# Side-chain edits in a nanobody against a SnoaL-like protein

The target was a SnoaL-like domain-containing protein. Its site combined a largely hydrophobic helix face, neighbouring strands and loops, and several charged side chains.

Target sequence: MTASTLADQYFATWNAADADRRAELIASTWTADATFQDPSFEATGPDELNKLIGAAQQLFPGLSFVRVGNIDEHHGYLRWTWHLKAEGQEPVAGGTDIVILAADGKIQKLIGFHDFAPAH

Starting nanobody: DVQLVESGGGLVQPGGSLRLSCAASGFVSLISIMGWFRQAPGKEREFIGAIMISDDRTFYAVSVKGRFTISRDNSKNTLYLQMNSLRPEDTAVYYCAAIAYSSSTGDWTMYWGQGTLVTVSS

A model of the two together, with the target as the first chain:
């Protein structure tokens, strides 16, 4: 799986409203023992991650997570940047994620940092 | 469980200001994000903005950026919404919300207040 395909699946998960669809994406994207941590949340394993994403989506109705810029990659580590925005609008938030891949190319660990939304 | 109670709504003229409060009680140490929403008659609930408890970073919907400010008082578990330059289209019921880890369900849960009405009218 390419880094671009993995990133697309990750952000599709955050943008999918249907919990069963998110579960399918998580199973194909994350290891069973994977962890997610950012300044606001942490989750271990697919079920907890799915519920976290579902709860977080309720704070951002009408907004989508969109990757911006390139994906940096070396030694099974990925780094990417994202914005949270409505289509055609300035982003309301953004962040940078560090991704640690398992041997099978799935996400073993994700560590997120929040950036400021661009000034307007 | 977390309980949220909004207050401070009322009637205000266009161009005026109003400050809403949201008192949080219960298992408040498990809250990770708090935010404000509004719902105008006949419309869907609209996100206004949120504050991350870990570092007090805020973010806002485009429709209110520059006019509304979210803050909180750490010692009182209270979230504020300062609304300036109010317009008739800001008329809505305003809701406080929180995402917290629920010990009763063992997962992340969103909690809502009952709302406070803001009317912007001559």
């Amino acid at each position: 799986m390419t880094a671009s395909t993995l990133a697309d699946q990750y952000f599709a998960t955050w943008n999918a409203a249907d919990a069963d669809r998110r579960a399918e994406l998580i199973a194909s994207t994350w290891t069973a023992d994977a962890t997610f941590q950012d300044p606001s949340f942490e989750a271990t394993g697919p079920d907890e991650l799915n519920k976290l994403i579902g709860a977080a989506q309720q704070l951002f109705p009408g907004l989508s997570f969109v990757r911006v810029g390139n994906i940096d990659e070396h030694h099974g580590y990925l780094r990417w940047t994202w914005h949270l925005k409505a289509e055609g609008q300035e982003p309301v938030a953004g962040g940078t994620d560090i991704v640690i891949l398992a041997a099978d190319g799935k996400i073993q660990k994700l560590i997120g940092f929040h950036d400021f939304a661009p000034a307007h | 469980d977390v309980q949220l109670v909004e207050s401070g709504g009322g009637l205000v003229q266009p161009g005026g200001s109003l400050r809403l409060s949201c008192a949080a009680s219960g298992f408040v140490s498990l809250i990770s994000i708090m935010g404000w929403f509004r719902q105008a008659p006949g419309k869907e609930r609209e996100f206004i903005g949120a504050i991350m408890i870990s570092d007090d970073r805020t973010f806002y919907a485009v429709s209110v950026k520059g006019r509304f400010t979210i803050s909180r008082d750490n010692s009182k578990n209270t979230l504020y919404l300062q609304m300036n330059s109010l317009r008739p289209e800001d008329t809505a019921v305003y809701y406080c919300a929180a995402i917290a880890y629920s010990s009763s369900t063992g997962d992340w849960t969103m909690y809502w207040g009952q709302g406070t009405l803001v009317t912007v009218s001559s």

Numbering runs sequentially along each chain, not by an antibody scheme. All structures and binding changes came from computer prediction, and none was measured in the lab.

At the start, CDR1 lay against target S40 and F41, while CDR2 reached target P39, F60, V92 and H114. CDR3 covered target F41 and the helix from K51 to L59. Each mutant was made from the current lead, initially this nanobody.

## 1. I99V

Binder I99, in CDR3, rested against target F41, A55 and L59. With valine there, the binder ended up with about the same predicted affinity, and the lead was unchanged. V99 lost A55 but kept the other two, suggesting that the extra methyl group was dispensable.

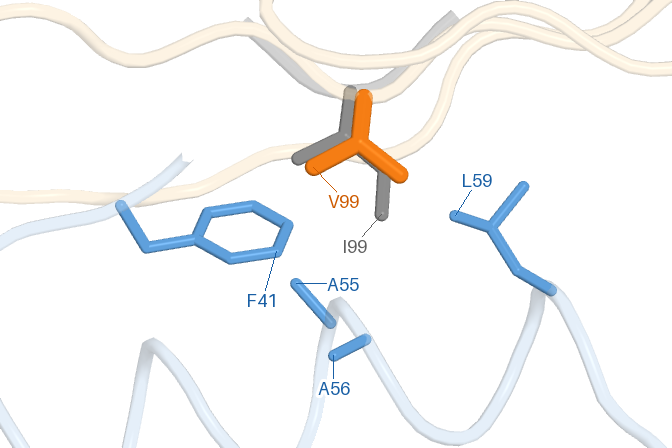
I99V beside target F41, A55, A56 and L59, with the old side chain gray, the new one orange and target residues blue. Each close-up shows one of several predicted models, with close polar atoms joined by dashes; only those that persist from model to model count as bonds in the text.

## 2. M110V

Binder M110, also in CDR3, lay on target Q58 and L59. Under M110V, the predicted interface became far stronger, and this mutant became the current lead. Valine kept both contacts and added target A55. Elsewhere, binder F59 gained target F116, while framework F47 left target L59 and P61. A compact, branched side chain probably seated better against the helix.

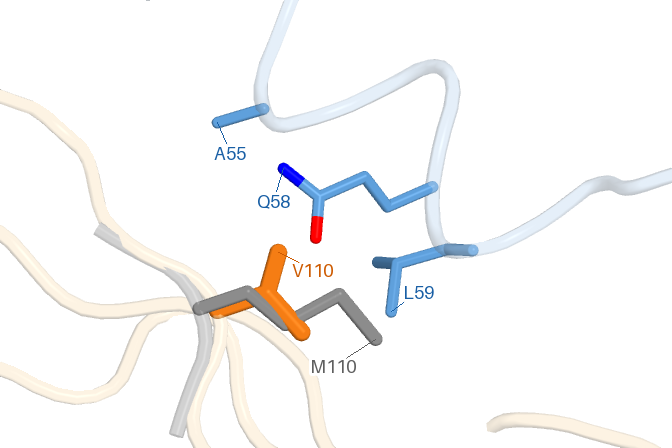
M110V with target A55, Q58 and L59.

## 3. I99Y

Tyrosine replaced binder I99 amid target F41, A55 and L59. Relative to the current lead, this sharply lowered predicted affinity, so isoleucine stayed. No reliable binding pose emerged. A large ring with a polar tip may have been hard to accommodate in this hydrophobic spot.

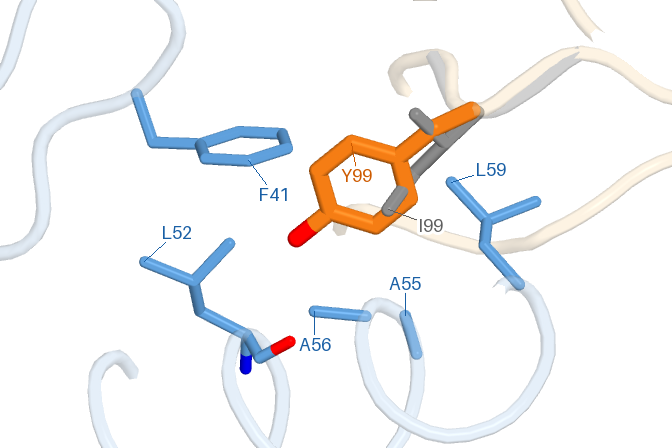
I99Y overlaid on the earlier pose, with target F41, L52, A55, A56 and L59.

## 4. W108D

Binder W108, in CDR3, contacted target F41 and L52 and hydrogen-bonded to the E42 backbone. The predicted effect of aspartate was much weaker binding, and the edit was dropped. The nanobody could not be placed with confidence. Presumably a short carboxylate could replace neither the indole's hydrophobic face nor its hydrogen-bond donor.

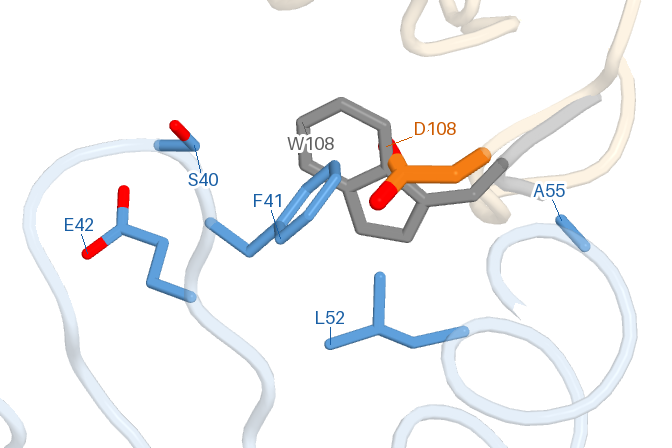
W108D overlaid on the earlier pose, with target F41, E42 and L52.

## 5. S54R

In the current lead, binder S54 of CDR2 only grazed target P39. With arginine, the binder ended up binding better in the prediction, and the edit was carried forward. R54 settled against the proline, so the gain plausibly came from its longer reach; no salt bridge appeared.

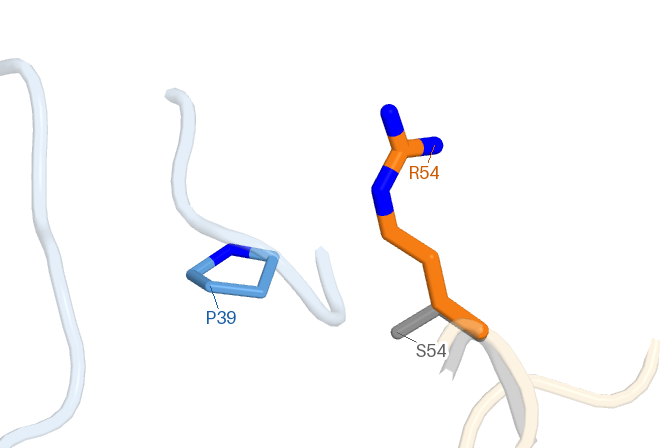
S54R with target P39.

## 6. D107N

Binder D107, in CDR3, lay against target K51 and formed a salt bridge with it. Under D107N, the modelled interface became weaker, so aspartate stayed. Asparagine still touched K51, hydrogen-bonded to target D47 and, along with binder Y101, packed against target E48. These additions apparently did not repay the lost charge pair.

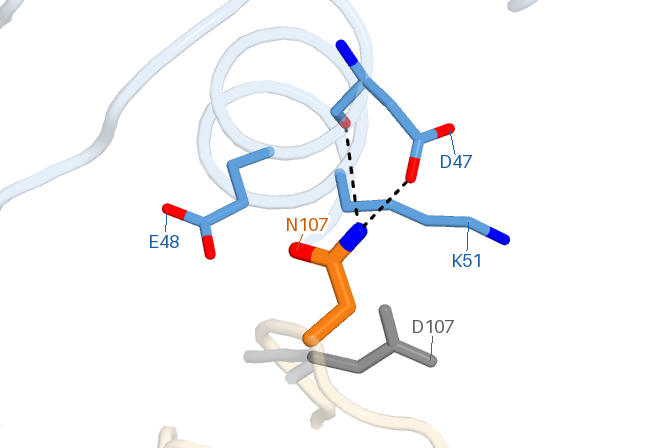
D107N with target D47, E48 and K51.

## 7. I33V

Binder I33, in CDR1, touched target S40, F41 and L59. Against the current lead, valine greatly lowered computed affinity and was not kept. V33 retained F41 and L59 but lost S40, and binder V110 came off target L59. The shorter side chain may have loosened packing around that leucine, although the contacts hardly explain so large a drop.

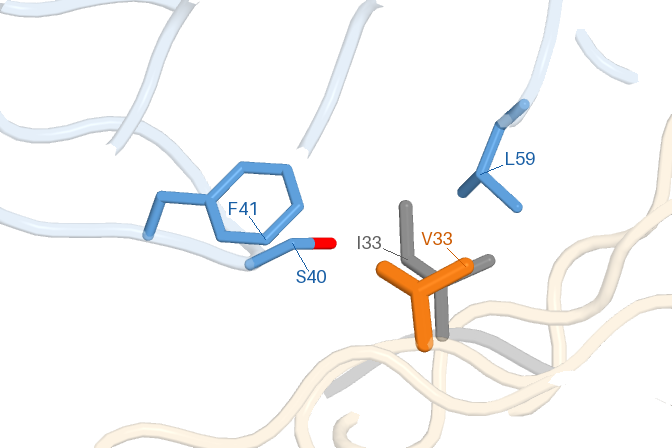
I33V with target S40, F41 and L59.

## 8. M52E

Binder M52, in CDR2, leaned on target H114 and F116. With glutamate, binding was expected to be neither stronger nor weaker, and methionine remained. E52 lost F116, kept H114 and made hydrogen bonds to target S40 and H114. These perhaps just offset the lost packing and the cost of desolvating a charge.

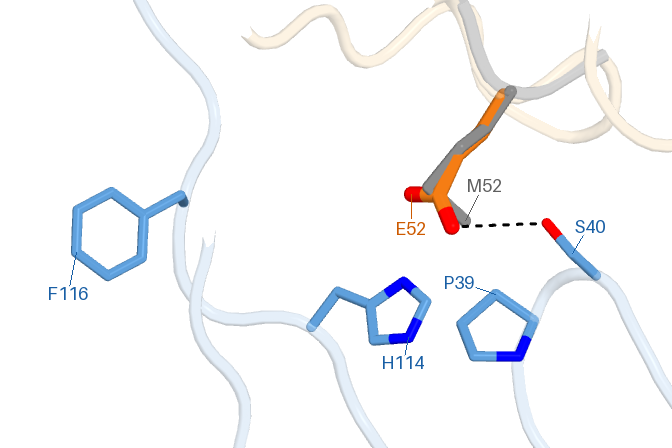
M52E with target P39, S40, H114 and F116.

## 9. F59L

Binder F59, in CDR2, nestled among target F60, V92, A93 and F116. With leucine, the binder was predicted to bind about as well as before, leaving the lead unchanged. Leucine reached only V92 and F116, and binder M52 lost target H114. The ring's additional contacts therefore seemed to contribute little.

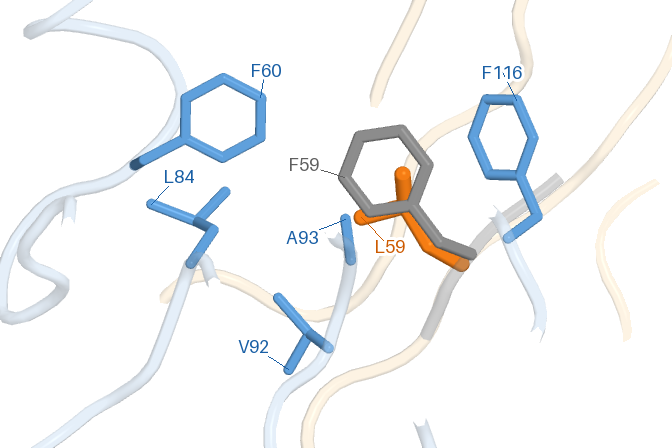
F59L with target F60, L84, V92, A93 and F116.

## 10. Y101R

Binder Y101, in CDR3, hydrogen-bonded to target E48. Under Y101R, the computed interface became stronger, and this mutant took over as the current lead. Arginine formed salt bridges with target E42 and E48 and a hydrogen bond to the E42 backbone. Pairing a positive charge with two carboxylates probably explained the gain, which came even though binder I33 lost target S40.

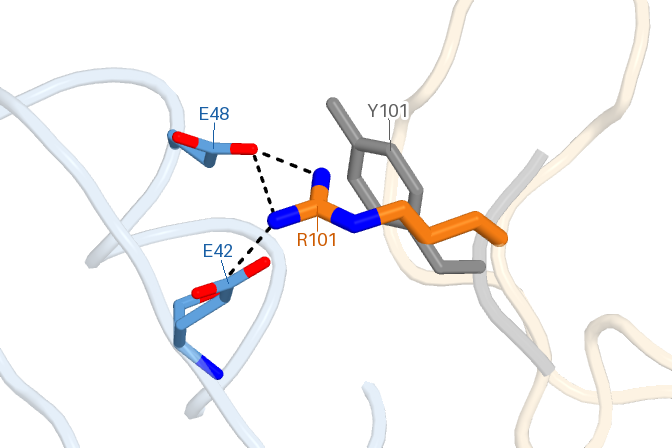
Y101R with target E42 and E48.

## 11. R57Y

Binder R57, in CDR2, hydrogen-bonded to the backbone of target H114 and F116 and lay against F116. Tyrosine kept predicted affinity near that of the current lead and was not adopted. It gave up those bonds and spread over target F116, A117 and P118. Binder M52 and F59 lost target F116, while binder F47 and V62 gained target P61 and Q89, respectively. The exchanges apparently balanced.

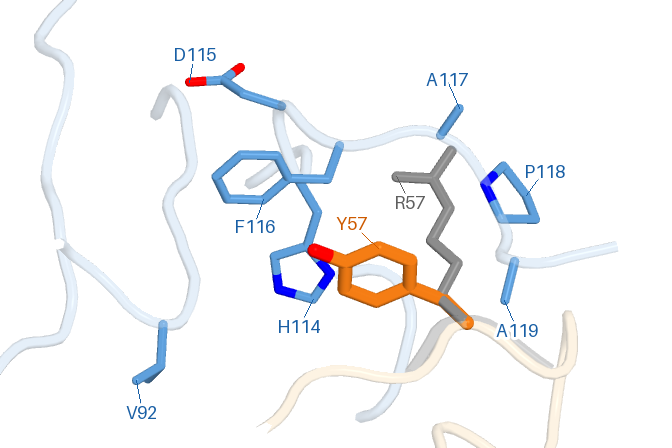
R57Y with target H114, F116, A117 and P118.

## 12. W108A

Alanine removed the binder indole that touched target F41 and L52 and bonded to the E42 backbone. The predicted effect was weaker binding, so tryptophan stayed. A108 held only L52. Binder R101 also lost its salt bridge to target E42, and binder M52 and F59 lost target F116, suggesting that the indole supported contacts beyond its own.

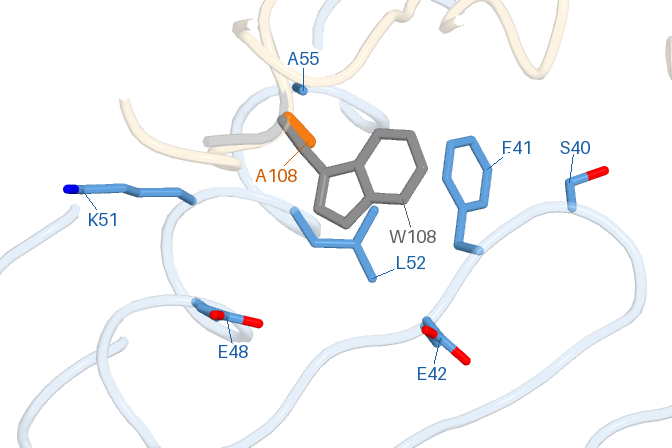
W108A with target F41, E42, L52 and their neighbours.

## 13. S32E

Binder S32, in CDR1, touched target S40 and F41 and hydrogen-bonded to the S40 backbone. With glutamate, modelled binding ended up about the same, and serine was retained. E32 kept only the packing against S40. Binder I33 regained target S40, but binder R54 left target P39 and R101 lost its salt bridge to target E42. The contacts did not explain why these losses were tolerated.

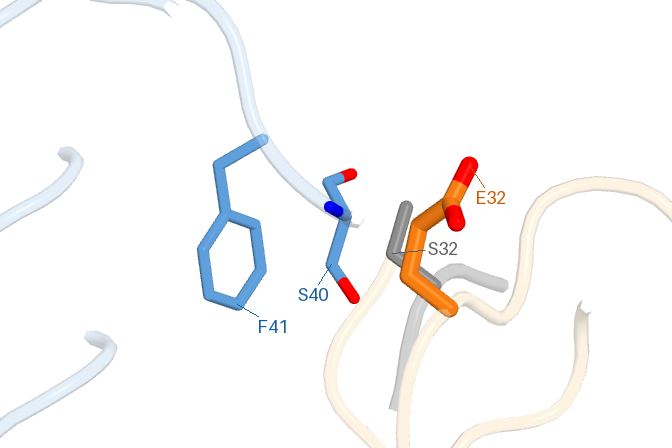
S32E with target S40 and F41.

## 14. I33L

Binder I33 now contacted target F41 and L59. Under I33L, the predicted interface became neither stronger nor weaker, and the lead stood. Leucine preserved both contacts. Taken with the valine mutant, this suggested that hydrophobic volume mattered more here than the position of the branch.

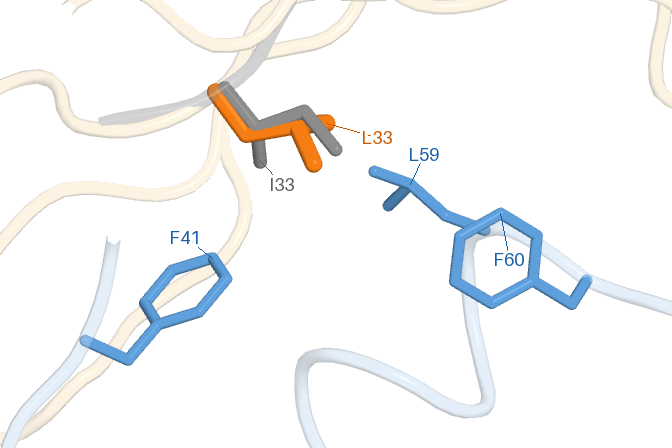
I33L with target F41, L59 and F60.

## 15. W108M

Methionine replaced binder W108 against target F41, L52 and the E42 backbone. Compared with the current lead, it lowered expected affinity steeply and was discarded. It kept both hydrophobic contacts but not the hydrogen bond. Binder R101 lost its salt bridge to target E42, and binder S32 and F47 lost packing against target S40 and L63, respectively. Hydrophobicity alone seemed insufficient, though why methionine cost more than alanine was unclear.

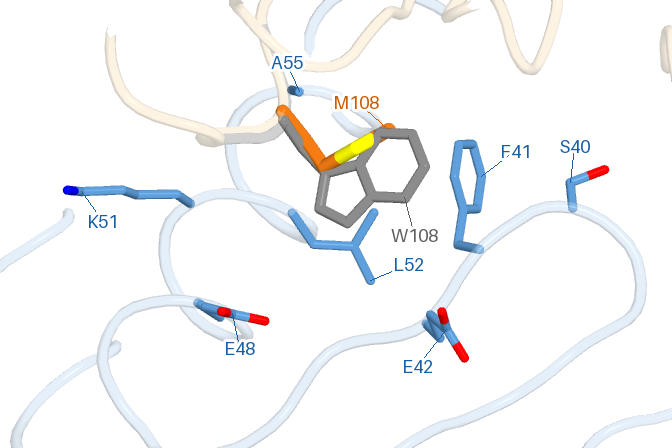
W108M with target F41, E42, L52 and their neighbours.

## 16. W108R

Arginine took the place of binder W108, with its contacts to target F41, L52 and E42. The computed effect was far weaker binding, and the lead was unchanged. There was no trustworthy pose to inspect. Arginine can donate hydrogen bonds, but its charge probably suited this hydrophobic patch poorly.

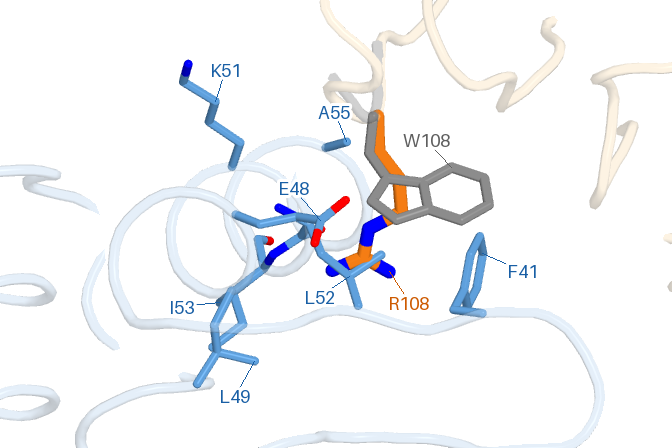
W108R overlaid on the earlier pose, with target F41, E48, K51 and L52.

## 17. I99F

Phenylalanine replaced binder I99 against target F41, A55 and L59. The binder ended up with weaker predicted binding, so isoleucine stayed. The ring added target L52 and A56, and binder I33 regained target S40. However, binder S32 lost target F41, and binder M52 and R57 lost packing against target F116. As with tyrosine, bulk may have disturbed the wider fit.

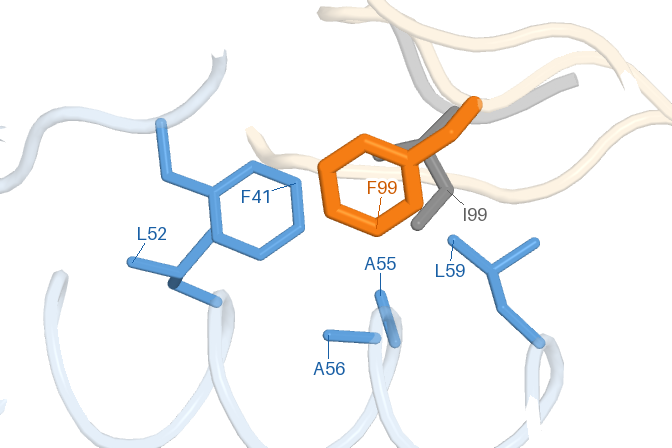
I99F with target F41, L52, A55, A56 and L59.

## The final design and what the target wants

The best design carried M110V, S54R and Y101R. It had a confidently modelled interface and was predicted to bind far better than the start.

Final nanobody: DVQLVESGGGLVQPGGSLRLSCAASGFVSLISIMGWFRQAPGKEREFIGAIMIRDDRTFYAVSVKGRFTISRDNSKNTLYLQMNSLRPEDTAVYYCAAIARSSSTGDWTVYWGQGTLVTVSS

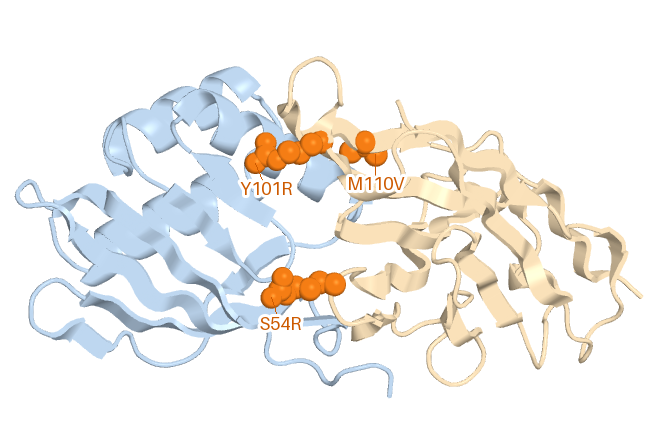
The final complex, with the target pale blue, the binder pale orange and side chains that differ from the start as orange spheres.

The predictions favored a closely fitted hydrophobic core over target F41, L52, A55 and L59. On the binder, that meant tryptophan at 108 for both packing and a backbone hydrogen bond, isoleucine or leucine at 33, isoleucine or valine at 99, and valine over methionine at 110.

Around that core they favored complementary charges, with binder D107 facing target K51 and binder R101 facing target E42 and E48, plus binder R54 reaching target P39. Binder positions 32, 52, 57 and 59 each tolerated the one alternative tried.

The changes to avoid in the binder, according to the predictions, were replacing W108, shortening I33 to valine, putting an aromatic ring at 99 and neutralizing D107.